# Changing a minibinder against a Cupin 2 domain-containing protein

Our target is a Cupin 2 domain-containing protein: MNIPDAKPHEVIETLLHQKHLRIERIISAGQSTAEGQWYDQQQDEWIIVLQGQARLQLEQMDKEITLNSGDYLLIPAHCRHRVSWTDPEQNTLWLALFFTP

We start from this 79-residue minibinder: MSEEEKIEKIRRRILKKIAESKGLIDENGFYVEEKENYKIQALKIDDVTVAIYIEKGRVILIAIFEDGKLVYEEVLRKR

Here is the predicted structure of the unmutated complex.
């Protein structure tokens, strides 16, 4: 597999796009969602860290969630969340599945 | 046997169990199995679509099945 450079910006690749299911591969290297900004989306999301390390923040939780290789999170629709940190010392590969329940 | 061949054997076993309605997926449409040397995740996306993630050693297999037919597959290697 060819993994492109993720600097200075994340690389987002759509791997599958069907009516009810979208799959993206995301490559991060230190990027994060700005404080005070949140994603709020219509789809459920299954996100898996394939390599590297990242931290997520859900608006309704005080503590960040750390995701290492093989870790995952199921984010329900309209659960506001942000990527608070991705490891700047390595590529973090994510797989994200967006689907309608 | 290579890591990829081992992953393929696990994939076939899981597909067979799903086809036989073995109840691998819980009430929320999700399944996780973690053993000493592999990790499997499966997600029921809808009545006919299942996503499967298999990690064994440094090899990751991701597969999507629609009505029992493979519609997407990716093999990755961890560093």
């Amino acid at each position: 597999m060819n993994i492109p450079d993720a600097k200075p910006h994340e690389v987002i690749e759509t791997l599958l796009h069907q009516k009810h299911l979208r799959i993206e591969r995301i490559i991060s290297a230190g990027q994060s969602t700005a404080e005070g900004q949140w994603y709020d989306q219509q789809q459920d999301e299954w996100i898996i860290v394939l390599q590297g390390q990242a931290r997520l923040q859900l608006e309704q939780m005080d503590k960040e969630i750390t995701l290492n290789s093989g870790d995952y999170l199921l984010i329900p629709a309209h659960c506001r969340h942000r990527v608070s940190w991705t490891d700047p010392e390595q590529n973090t590969l994510w797989l994200a599945l967006f689907f309608t329940p | 046997m290579s890591e990829e061949e081992k992953i393929e054997k696990i994939r076939r076993r899981i597909l067979k169990k799903i086809a036989e309605s073995k109840g691998l997926i819980d009430e929320n449409g999700f399944y996780v199995e973690e053993k000493e040397n592999y990790k499997i995740q499966a997600l029921k996306i809808d009545d006919v679509t299942v996503a499967i993630y298999i990690e064994k050693g440094r090899v990751i297999l991701i597969a999507i099945f629609e009505d029992g037919k493979l519609v997407y597959e990716e093999v990755l290697r961890k560093r």

Every structure and binding outcome here is a computed prediction, not a laboratory measurement.

1. We begin with I62E, in the binder's fourth strand, which is predicted to weaken binding. A hydrophobic side chain becomes a charged one, but neither design has a reliable placement on the target, so contacts cannot tell us why. The starting design remains our baseline.

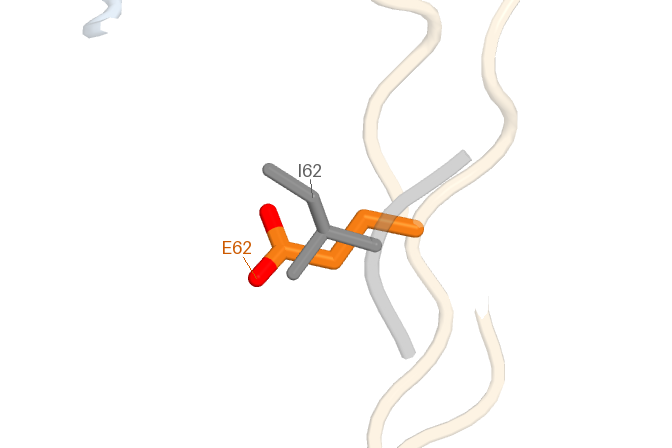
I62E with the old binder overlaid on the new pose, the old side chain gray and the new orange; target residues, blue in close-ups, are too distant to appear here. Dashes in these pictures mark polar contacts in a single prediction; some don't hold up in repeat predictions, and the text doesn't count them.

2. Next comes E74K+L76A, in the fifth strand, and predicted binding weakens. One change reverses a charge and the other trims a hydrophobic side chain. With the pose still uncertain, we cannot assign blame to either.

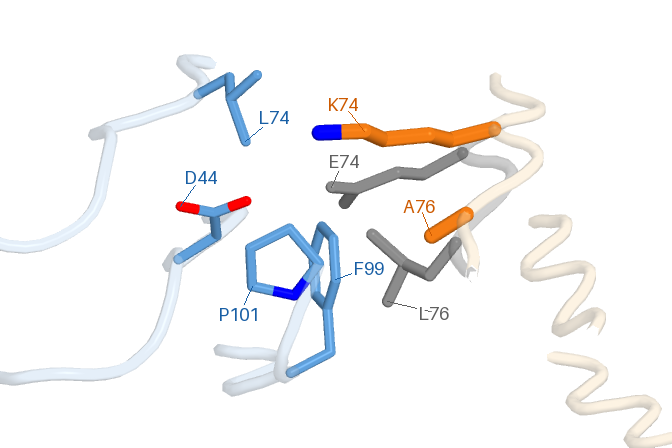
E74K+L76A, with the old binder overlaid on the new pose, near target Asp44, Leu74, Phe99 and Pro101.

3. F30N+E74Q is also predicted to weaken binding. The first strand loses an aromatic ring and the fifth a negative charge, but there is no dependable interface to interpret.

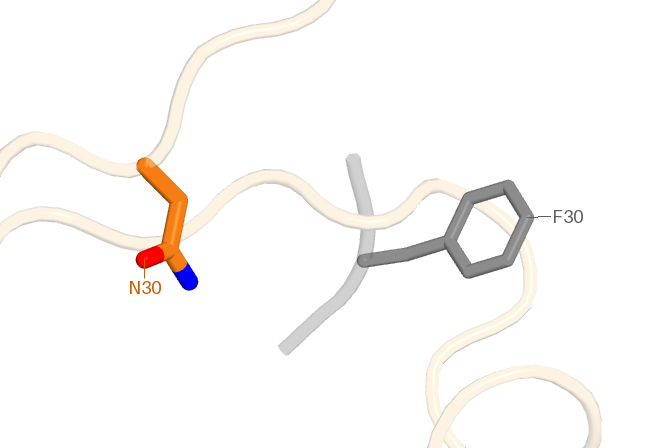
F30N, with the binders overlaid and no target residue within range.

4. With Y53K+R79V, predicted binding is weaker again. A third-strand ring becomes a flexible, positive side chain, and the binder's terminal arginine becomes hydrophobic. The placement stays unresolved.

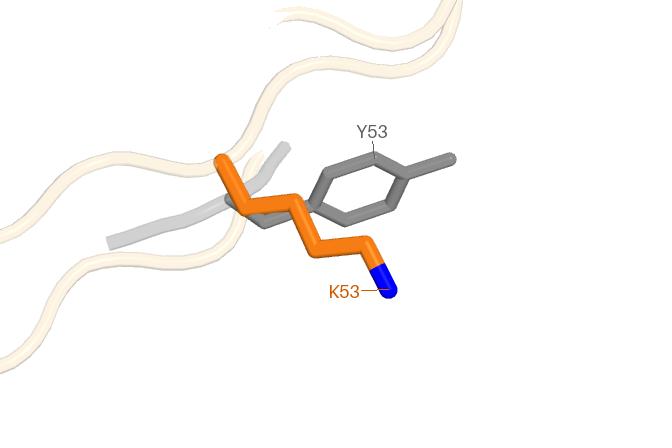
Y53K on the overlaid binders, with no target residue near enough to draw.

5. V32W is predicted to weaken binding. Tryptophan offers the first strand a much broader surface for packing, yet no trustworthy pose emerges.

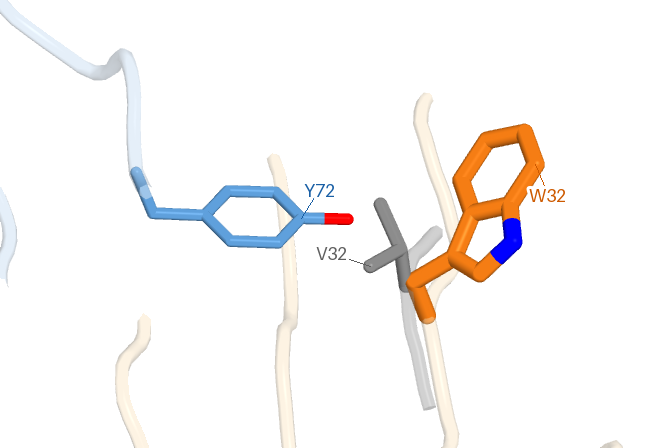
V32W beside target Tyr72.

6. Y72I, in the binder's fifth strand, weakens predicted binding too. It exchanges a ring and hydroxyl for a branched hydrocarbon, and again we have no reliable contacts to explain the result.

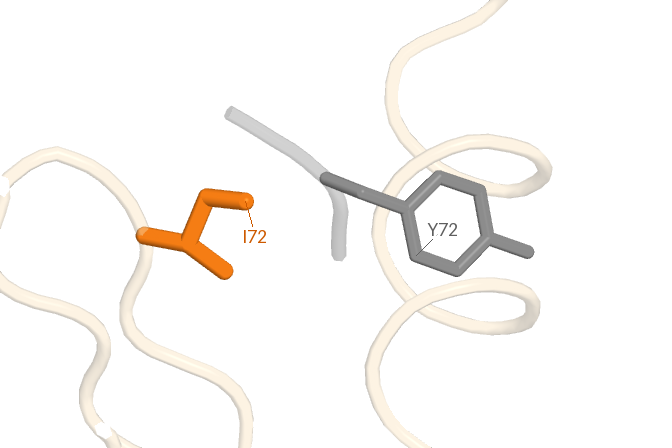
Binder change Y72I in overlay, with no target residue close by.

7. Now take F30L, which is predicted to strengthen binding. A credible pose appears, with binder Leu30, in the first strand, resting against target Trp46 and Tyr72. Leucine may fit these rings more easily than the larger phenylalanine while keeping the hydrophobic character that the earlier asparagine lacks. This variant becomes the baseline.

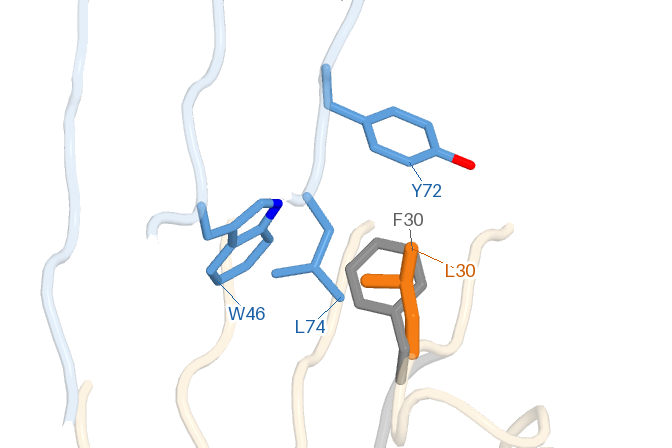
F30L with target Trp46, Tyr72 and Leu74.

8. L76F strengthens predicted binding further. Binder Leu76 only grazes target Met1 and Leu50, whereas Phe76 packs against both and reaches Leu15 and Leu95 as well. The larger ring probably fills a hydrophobic patch that leucine leaves open. We carry it forward.

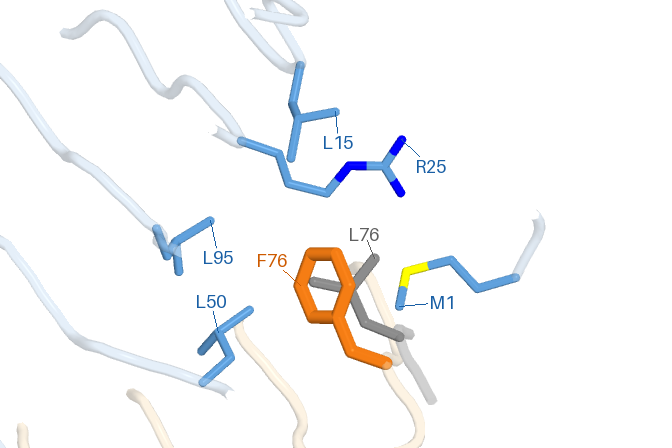
L76F among target Met1, Leu15, Arg25, Leu50 and Leu95.

9. A51G is predicted to weaken binding sharply. Binder Ala51, in the third strand, sits against target Trp46, and with glycine the whole pose becomes uncertain. Losing the methyl group may cost both packing and strand stability, since glycine makes the backbone more flexible.

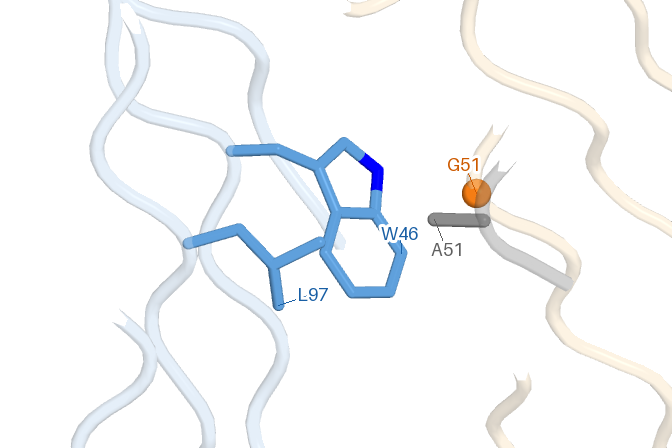
A51G with target Trp46 and Leu97.

10. For Y53T, the prediction is weaker binding. Binder Tyr53 spans target Trp46 and Ile48, while threonine reaches only Trp46. Elsewhere, binder Leu30 loses its contact with target Trp46. A new salt bridge from binder Glu74 to target Arg25 is among the gains, which apparently fall short of compensating.

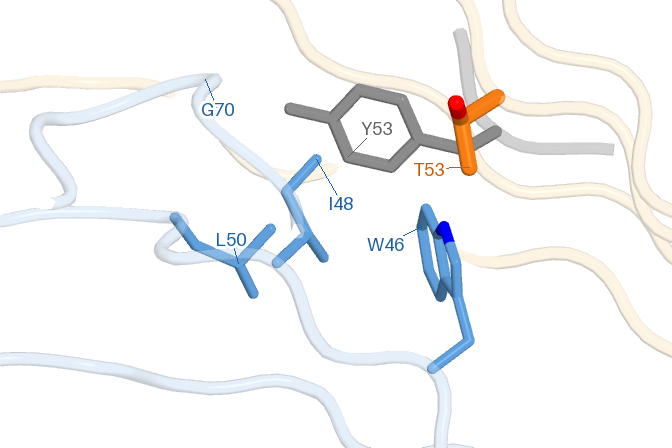
Y53T with target Trp46, Ile48, Leu50 and Gly70.

11. Y53Q is likewise predicted to weaken binding. Glutamine keeps the contact with target Ile48 and hydrogen-bonds to the backbone of target Gly70, but gives up Trp46. Each replacement thus retains just one of tyrosine's partners, suggesting that in this pose the broad ring helps by covering both.

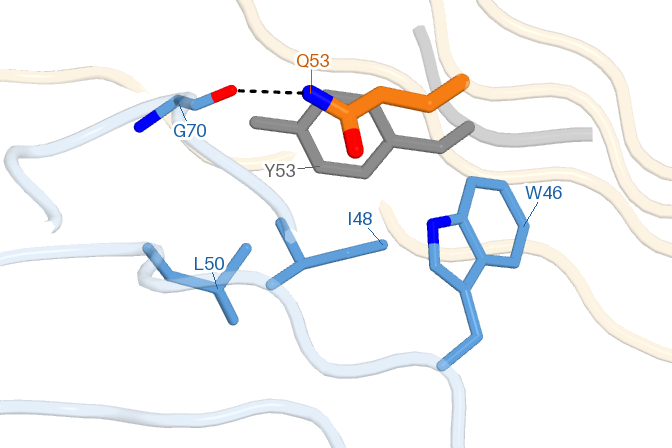
Y53Q with target Trp46, Ile48, Leu50 and Gly70.

12. Q41I+K78R is predicted to strengthen binding greatly. Binder Gln41, in the second strand, lies against target Trp46 and Tyr72 and hydrogen-bonds to Trp46 and the Gly70 backbone. Ile41 instead makes hydrophobic contact with target Trp46 and Ile48. In the binder's tail, Lys78 hydrogen-bonds to target Ser69, while Arg78 merely brushes target Gln51. The pose shifts, adding hydrogen bonds from binder Lys39 to the target's Gly70 backbone and from binder Asp47 to target Gln18. Isoleucine plausibly suits this nonpolar surface, but we cannot separate the two changes. Both enter the baseline.

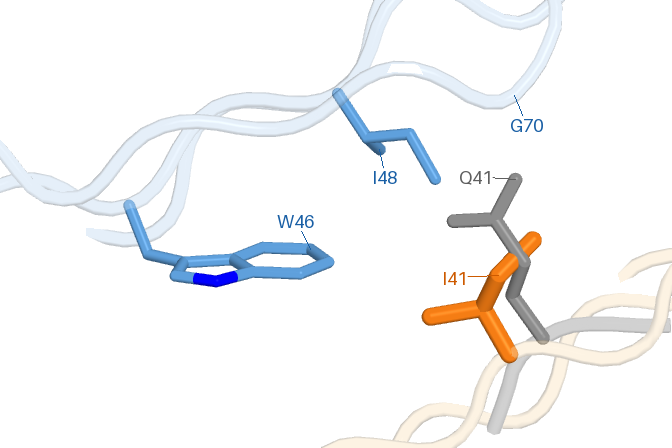
Q41I, with the old binder overlaid on the new pose, near target Trp46, Ile48 and Gly70.

13. With I45E+I52F, predicted binding weakens greatly. Binder residue 45 still touches target Phe99, but now brings a charge to that nonpolar ring. Binder Phe52 keeps isoleucine's contacts with target Ile48, Leu50 and Leu95 and adds Trp46, while binder Lys39 loses its hold on target Gly70. A partly buried charge, crowding by the new ring, or both could be responsible.

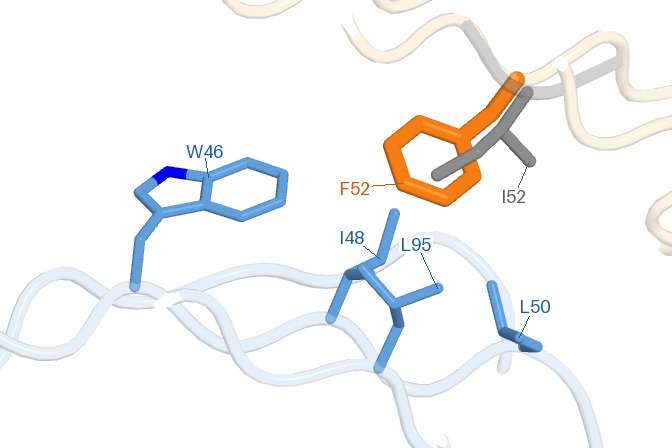
I52F among target Trp46, Ile48, Leu50 and Leu95.

14. E66D leaves predicted binding essentially unchanged. The shorter acid in the fourth strand still hydrogen-bonds to target Gln18, although binder Asp47 stops doing so. Either length seems acceptable here, and the baseline keeps Glu66.

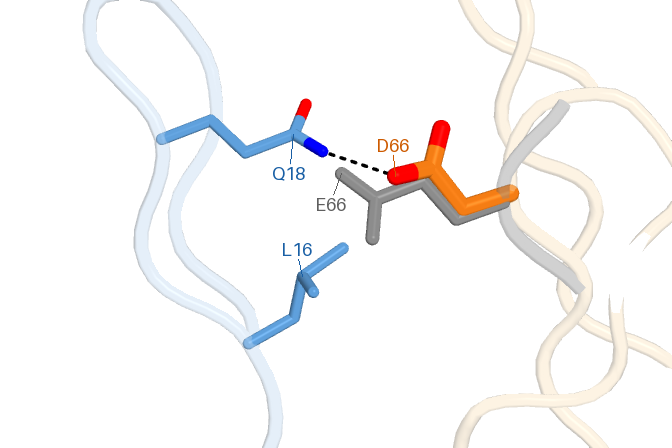
E66D beside target Leu16 and Gln18.

15. V48N+I64L+E66D is predicted to weaken binding by a wide margin. Binder Val48 nestles against target Leu16 and Leu21, whereas polar asparagine finds no lasting partner. As the pose shifts, binder residue 64 trades target Leu15 and Ile23 for Leu21, and binder residues 47 and 66 both lose target Gln18. Since E66D alone is tolerated, suspicion falls on the other two changes, or on the combination.

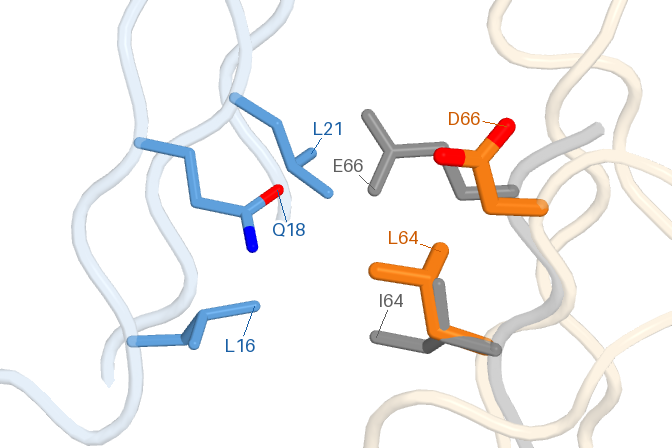
I64L+E66D, with the binders overlaid, near target Leu16, Gln18 and Leu21.

16. K35G+N37D+A42F is predicted to strengthen binding. None of these binder positions, two in a loop and one in the second strand, touches the target consistently before or after. Elsewhere, binder Ile41, Leu43 and Ile52 gain contacts with target Tyr72, Leu97 and Trp46, respectively, while binder Val32 and Lys39 lose contacts. The effect may be indirect, and the contacts do not reveal which change matters. We keep all three.

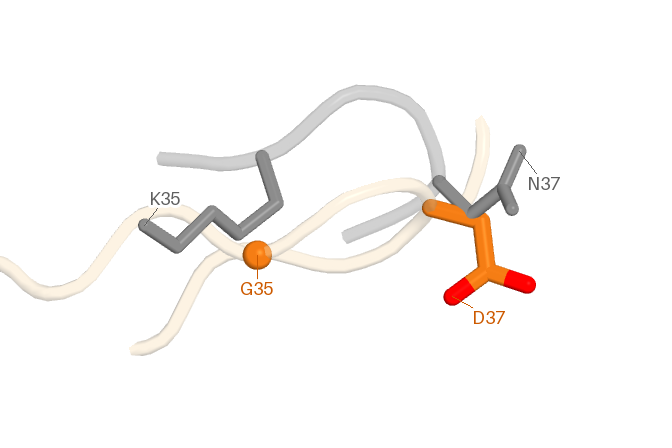
K35G+N37D on the overlaid binders, with no target residue close enough to show.

That last variant is the best overall. It carries F30L+K35G+N37D+Q41I+A42F+L76F+K78R and is predicted to bind far more strongly than the starting design.

Here is its sequence: MSEEEKIEKIRRRILKKIAESKGLIDENGLYVEEGEDYKIIFLKIDDVTVAIYIEKGRVILIAIFEDGKLVYEEVFRRR

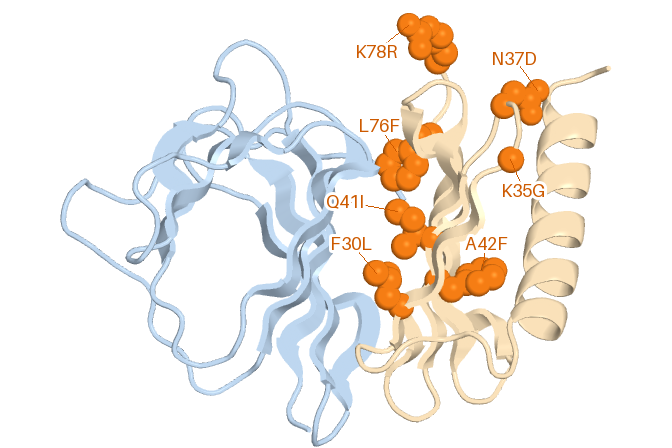
The whole final complex, with the target pale blue, the binder pale orange and side chains that differ from the start as orange spheres.

So what does this target want? The predictions favor a sheet of hydrophobic side chains laid against the target's own strands. Binder Leu30, Ile41, Leu43 and Ile52, all branched and aliphatic, cover the region around target Trp46, Ile48, Tyr72 and Leu97. Binder Val59, Ile62 and Phe76 gather at target Leu50, and position 76 does better with an aromatic ring than with leucine. Binder Ile45, Val48, Ile64 and Tyr72 extend the packing across target Met1, Leu15, Leu16, Leu21, Ile23 and Phe99.

Acidic side chains have a place where they find polar partners: binder Asp47 and Glu66 hydrogen-bond to target Gln18, and binder Glu74 forms a salt bridge with target Arg25.

The predictions argue against glycine at binder position 51. They also disfavor threonine or glutamine at 53, although that evidence comes from before the pose shifts. More tentatively, because these changes come in groups, they favor keeping charged or polar groups away from binder positions 45 and 48, avoiding extra bulk at 52, and retaining isoleucine at 64.